# Minibinder mutations against a Chloroflexota Hit-like protein

The target is a Hit-like protein involved in cell-cycle regulation, from Chloroflexota.

Target sequence: MNNLYRFLRRPFFYRIFTWMLNAIPFAIPVKRLRETDSLLAFFHPKPDYPFHVILIPKKAVRSLPDLDPASPFLADLVAAAQSLVAEYRLPAYRLIVNGGEYQEFPHLHFHLVSDSLDTEH

Starting binder: MSEEERREFRKRLAEEAEFLHGLHDEVEEMIASGEFSEEEVAFLEALVDAINAGIIYNFYMSQ

Predicted structure:
């Protein structure tokens, strides 16, 4: 109890509590192309490619080195990528993860991209 | 919104995500410690879920 009490008394508690009340109803306004307990995939809102999907873990993982190799996210990632390649009939594709100085936001995310999009699949 | 305002907005979202990662790690350590009752752990787990949702929200808004 003392450790929980000390946590609740930290200088940012009221900010955290207010943030929680405002953030809990937030769902990102996207079509969920693939979704599992560990993974969410959706079209990039500002795509750099004709086909551009983001795949992210639902749990806090800052970067690739922080990902548990046994995480169910990895199996879900491969499965989601395989099914998207098949559904959209991508003739050529890249699955990209940006790490280190290439990573611009502190949550692990993958890009499935293609310069070719078959609008009739 | 200007390019300067968008850059500052994305920077703020990234800073909030870093804060949430730190909070996430601290709460997970509390859960793993074994020092809390099952009822208190249930509260801490709900807090972890909210933190995870917040990190994803900040990521999406930064795109």
């Amino acid at each position: 109890m003392n450790n929980l009490y000390r946590f609740l008394r930290r200088p940012f508690f009221y900010r955290i509590f207010t943030w929680m009340l405002n953030a809990i109803p937030f769902a990102i306004p996207v079509k969920r192309l693939r979704e599992t307990d560990s993974l969410l995939a959706f079209f990039h809102p500002k795509p750099d490619y004709p086909f551009h999907v983001i795949l992210i873990p639902k749990k806090a993982v800052r970067s690739l080195p922080d990902l548990d190799p046994a995480s169910p996210f990895l199996a879900d990632l491969v499965a989601a990528a395989q099914s998207l390649v098949a559904e959209y009939r991508l003739p050529a594709y890249r699955l990209i993860v940006n790490g280190g100085e290439y990573q611009e936001f502190p949550h692990l995310h993958f890009h499935l991209v293609s310069d070719s999009l078959d609008t009739e699949h | 919104m200007s390019e300067e305002e968008r850059r500052e907005f994305r920077k703020r979202l990234a800073e909030e995500a870093e804060f949430l990662h730190g909070l996430h790690d601290e709460v997970e350590e509390m859960i793993a410690s074994g020092e809390f009752s099952e009822e208190e752990v249930a509260f801490l787990e709900a807090l972890v879920d909210a933190i995870n949702a917040g990190i994803i929200y900040n990521f999406y808004m930064s795109q």

All structures here are models, and the effects on binding are estimates that no experiment has tested.

## Round 1: I51A

I51A comes out level with the starting design in the prediction. Neither isoleucine nor alanine holds a consistent contact with the target from this position in the binder's second helix, so shortening the side chain appears to cost little. The starting design remains the current lead.

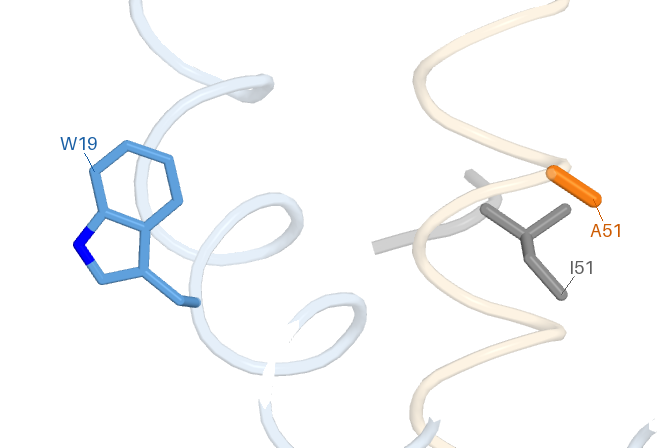
I51A near target W19, with the old side chain in gray, the new one in orange and target residues in blue. Only one of the repeated predictions is pictured each time, with dashes for its possible hydrogen bonds; only those that persist from model to model count as bonds in the text.

## Round 2: I56W

I56W is expected to hurt. The binder's I56, in the second helix, rests against target I28, I56 and K58. Tryptophan trades K58 for L40, while binder Y57 gains target I28 and binder F59 gains H107. However, binder Y60 loses target I28 and P29, suggesting that the bulky indole disturbs its neighbors. Isoleucine stays.

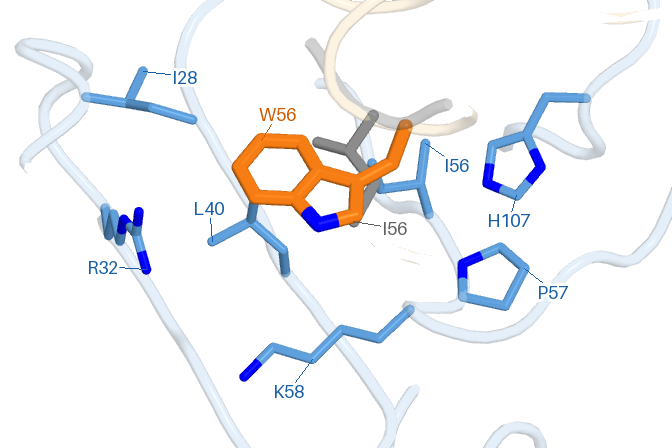
I56W with target I28, R32, L40, I56, P57, K58 and H107.

## Round 3: Y60D

Y60D comes out far behind in the prediction. Near the end of the second helix, the binder's tyrosine covers a nonpolar patch formed by target I28, P29, V30, F42 and P45. With aspartate, the binder cannot be placed reliably. A short, charged group is probably a poor substitute for a ring on this surface, and Y60 is retained.

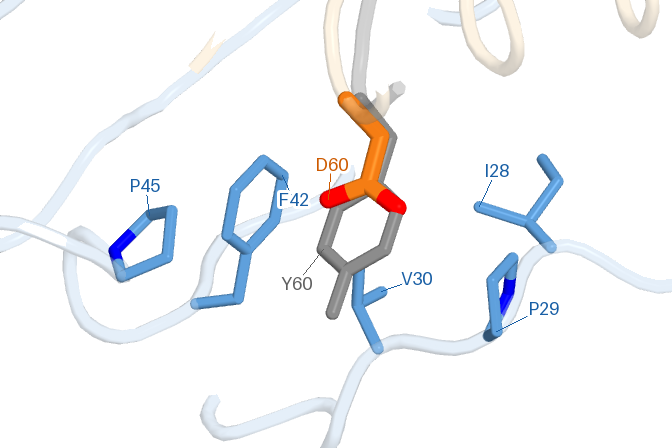
Y60D with target I28, P29, V30, F42 and P45.

## Round 4: N58L

N58L is expected to help. The asparagine in the binder's second helix only grazes target F105, whereas leucine settles against it. A nonpolar side chain plausibly suits that aromatic ring better than an amide does. The N58L design becomes the current lead.

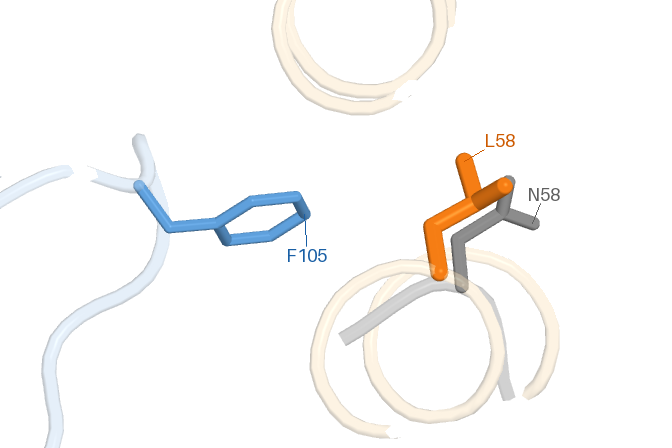
N58L beside target F105.

## Round 5: F36Y

The prediction is essentially unchanged by F36Y. In the binder's connecting loop, phenylalanine lightly brushes target N3 and L4. Tyrosine meets the same residues more fully, but its hydroxyl makes no evident hydrogen bond to the target. F36 stays.

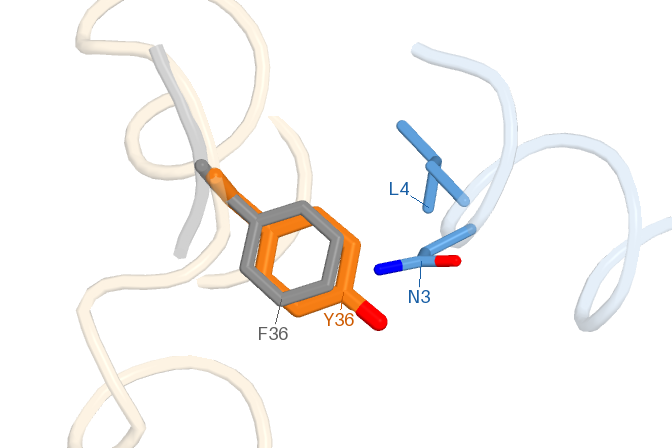
F36Y with target N3 and L4.

## Round 6: Y57F

Y57F is expected to make little difference. Both rings skim target F26 and I28 from the second helix, and phenylalanine also grazes W19. Elsewhere, binder V27 picks up target F7. The hydroxyl seems dispensable, but removing it brings no advantage, so the current lead keeps Y57.

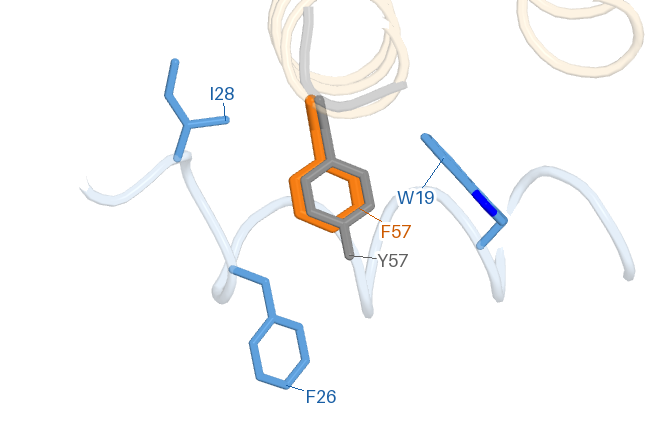
Y57F with target W19, F26 and I28.

## Round 7: F19V

F19V finishes about even with the current lead in the prediction. F19, in the binder's first helix, has no stable target partner in the current lead. Valine contacts target F12 and I16, while binder L20 gains I16 and binder V27 gains F7. These added nonpolar contacts bring no evident benefit, and F19 stays.

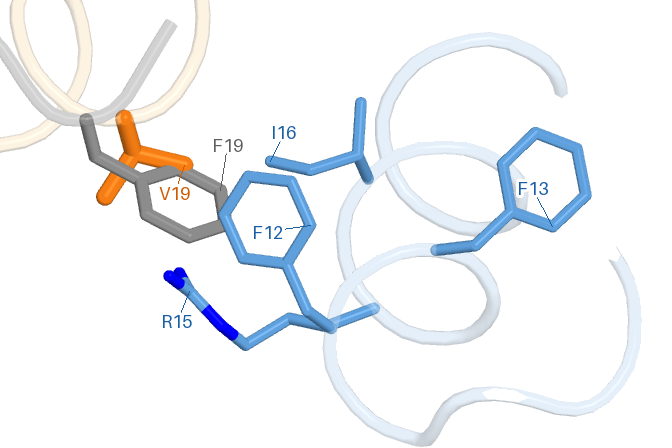
F19V with target F12, F13, R15 and I16.

## Round 8: E35K

No real change in binding is expected from E35K. This loop glutamate has no lasting target contact in the current lead, and lysine only just reaches target N3. Binder L20, V27 and E40 gain target I16, F7 and M1, respectively. The charge reversal is probably tolerated because neither residue forms a salt bridge with the target. It is not carried forward.

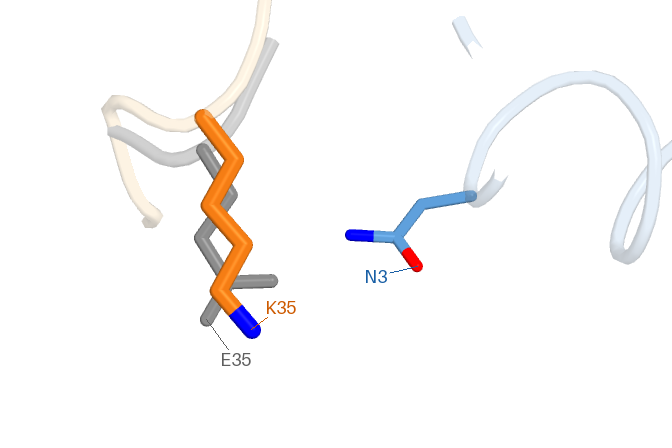
E35K near target N3.

## Round 9: L44I

L44I comes out neither ahead nor behind in the prediction. Leucine in the second helix has a glancing contact with target L4, and isoleucine lies against target F7 instead. One nonpolar contact replaces another, apparently an even exchange. L44 remains.

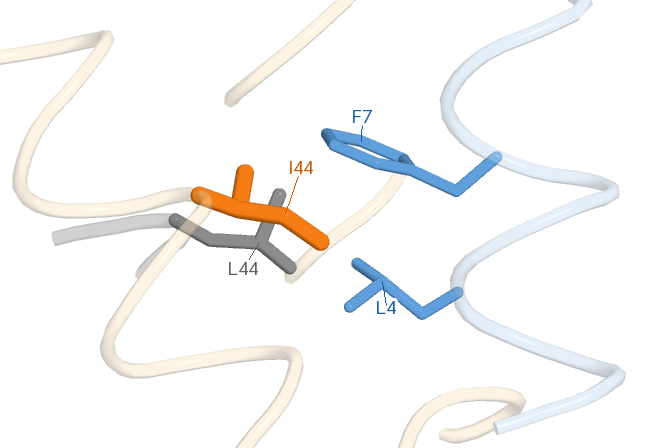
L44I with target L4 and F7.

## Round 10: F59Q

F59Q is expected to hurt badly. From the second helix, the binder's phenylalanine fills a site made of target F42, I54, I56, F105 and H109. Glutamine keeps F105 and hydrogen-bonds to H109 and the H107 backbone, but gives up F42, I54 and I56.

Binder L58 and M30 also lose target F105 and F7, respectively, while binder F43 gains Y14 and binder A50 gains L21. The new hydrogen bonds apparently cannot compensate for leaving the hydrophobic part of the site empty. F59 is kept.

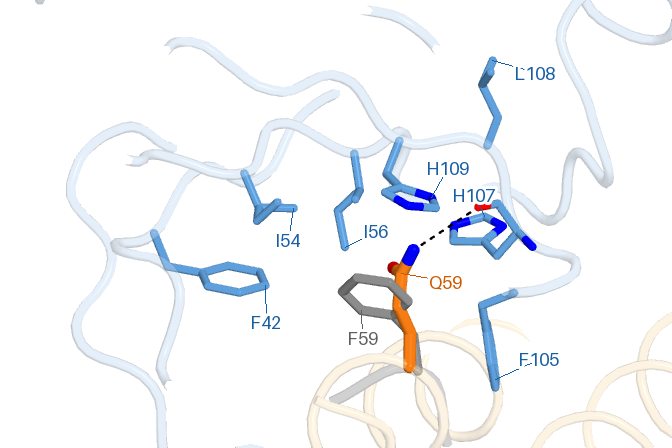
F59Q with target F42, I54, I56, F105, H107, L108 and H109.

## Round 11: F19I

With F19I, the prediction stays about where it was. Isoleucine makes faint contact with target R15 and I16, where phenylalanine had no regular partner. Binder L20, V27 and L47 gain target I16, F7 and F13, respectively. Together with round 7, this suggests little preference among these nonpolar side chains, and F19 remains.

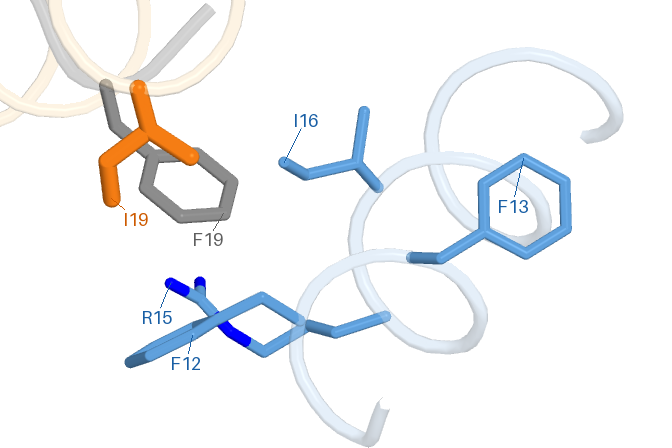
F19I with target F12, F13, R15 and I16.

## Round 12: F59N

F59N falls a long way behind in the prediction. Asparagine retains only target F105, losing the ring's contacts with F42, I54, I56 and H109. Binder V27 and I56 gain target F7 and I28, respectively, without rescuing the design. Both amides fare poorly, which points to a need for hydrophobic bulk here. The current lead keeps F59.

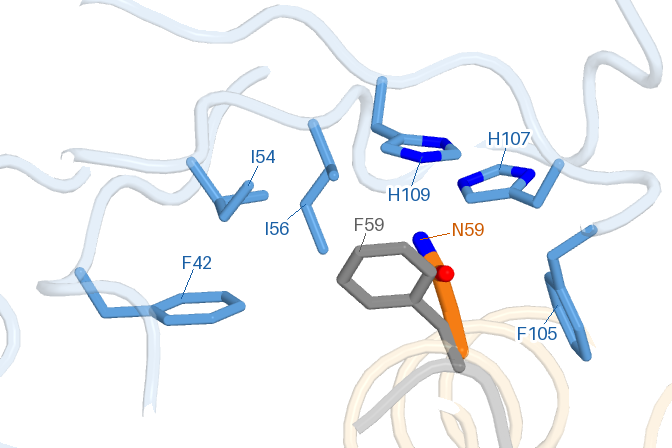
F59N with target F42, I54, I56, F105, H107 and H109.

## Round 13: A50L

A50L is expected to be roughly neutral. Alanine in the second helix sits at the fringe of target M20, L21 and I24, while leucine leans firmly on M20 alone. Binder L20 again gains target I16, and binder V27 gains F7. There seems to be room for a larger side chain but little reward, so A50 stays.

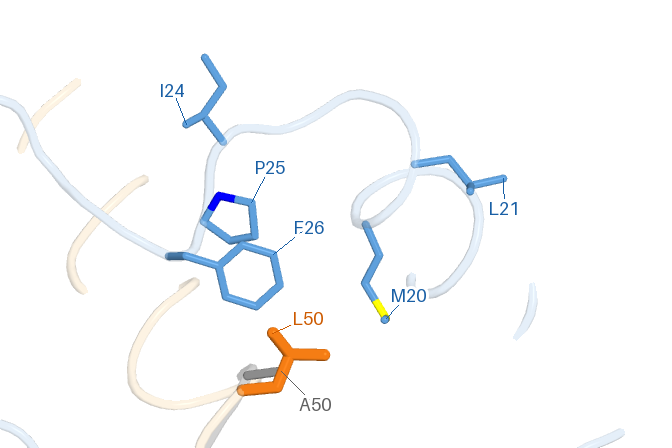
A50L with target M20, L21, I24, P25 and F26.

## Round 14: I56W

Made this time alongside L58, I56W is expected to hurt severely. In the current lead, the binder's isoleucine contacts only target K58. Tryptophan leaves it for target I28, V30, L40 and I56, and binder V27 gains F7. Yet binder L58 loses target F105, the contact strengthened in round 4. As in round 2, the large ring may fit only by displacing a neighbor, and it is not adopted.

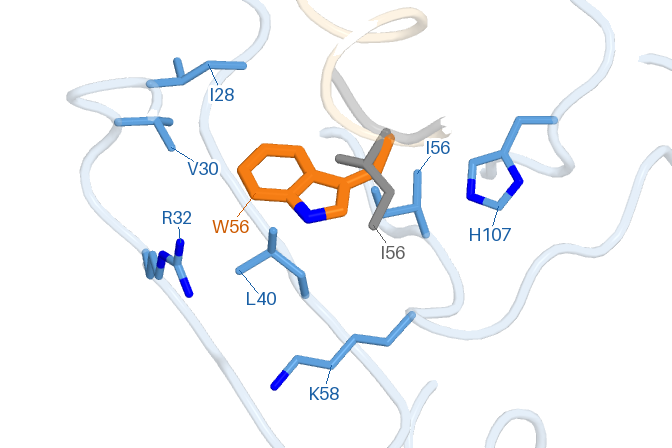
I56W with target I28, V30, R32, L40, I56, K58 and H107.

## Round 15: I56L

I56L comes out ahead in the prediction. Leucine preserves the contact with target K58 and adds target I56, although binder N52 loses K58. Leucine is the same size as isoleucine but branches farther from the backbone, which may let it reach the target without the disruption seen with tryptophan. The current lead is now N58L+I56L.

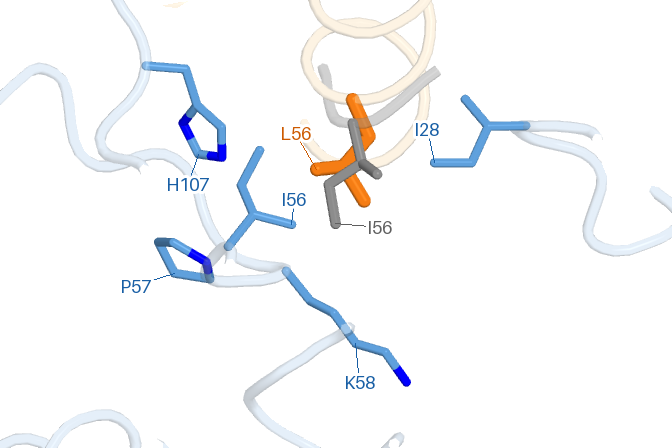
I56L with target I28, I56, P57, K58 and H107.

## Round 16: L58V

L58V is expected to hurt. Valine still meets target F105, and binder A14 and F43 gain target F105 and L4, respectively, so the contacts do not explain the setback. Valine's shorter reach or weaker preference for helices may be responsible. L58 is retained.

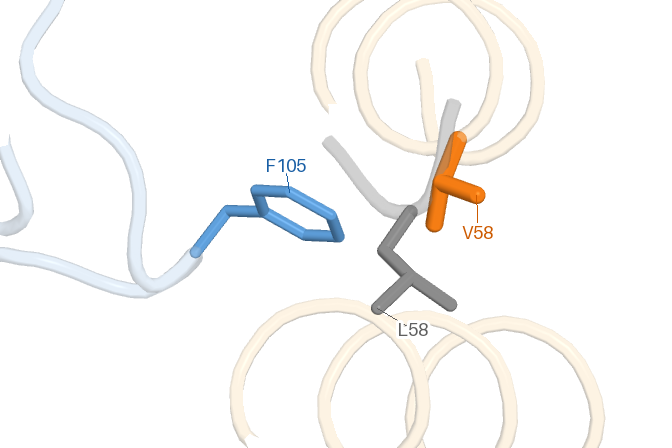
L58V beside target F105.

## The resulting design: N58L+I56L

The best design carries N58L+I56L. It comes out ahead of the starting binder in the prediction, and its interface is modeled with confidence.

Final binder: MSEEERREFRKRLAEEAEFLHGLHDEVEEMIASGEFSEEEVAFLEALVDAINAGILYLFYMSQ

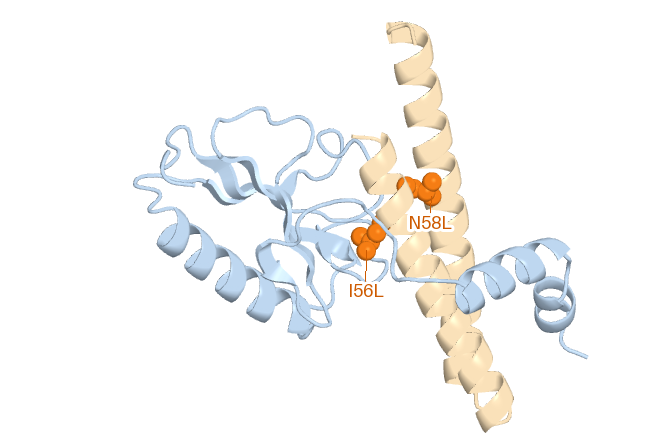
The final complex, with the target in pale blue, the binder in pale orange and the side chains that differ from the start as orange spheres.

## What this target wants from a binder

The predictions favor a closely fitted, hydrophobic end to the binder's second helix. They support keeping F59 against target F42, I54, I56, F105 and H109, and Y60 over target I28, P29, V30 and P45. The amides tried at 59 and aspartate at 60 carry large predicted penalties, even where new hydrogen bonds form. Other nonpolar residues are untested at both positions.

Beside these rings, the predictions favor leucine at binder position 56, facing target I56 and K58, and at 58, facing target F105. Shape seems to matter as well as hydrophobicity: tryptophan at 56 and valine at 58 are both expected to hurt.

The final model also has polar contacts around this core. Binder E18 and D25 form salt bridges with target R62, while binder H21 and N52 hydrogen-bond to the backbones of target P106 and A60, respectively. Binder Q63 hydrogen-bonds to target H44 and, through a backbone interaction, K46. No round changes these residues, so their individual contributions are unknown.

The mutations tried at binder positions 19, 35, 36, 44, 50, 51 and 57 leave the prediction about the same, often despite added contacts. The predictions instead favor refining the fit around F59 and Y60, while avoiding polar replacements for those rings and bulk that unsettles their neighbors.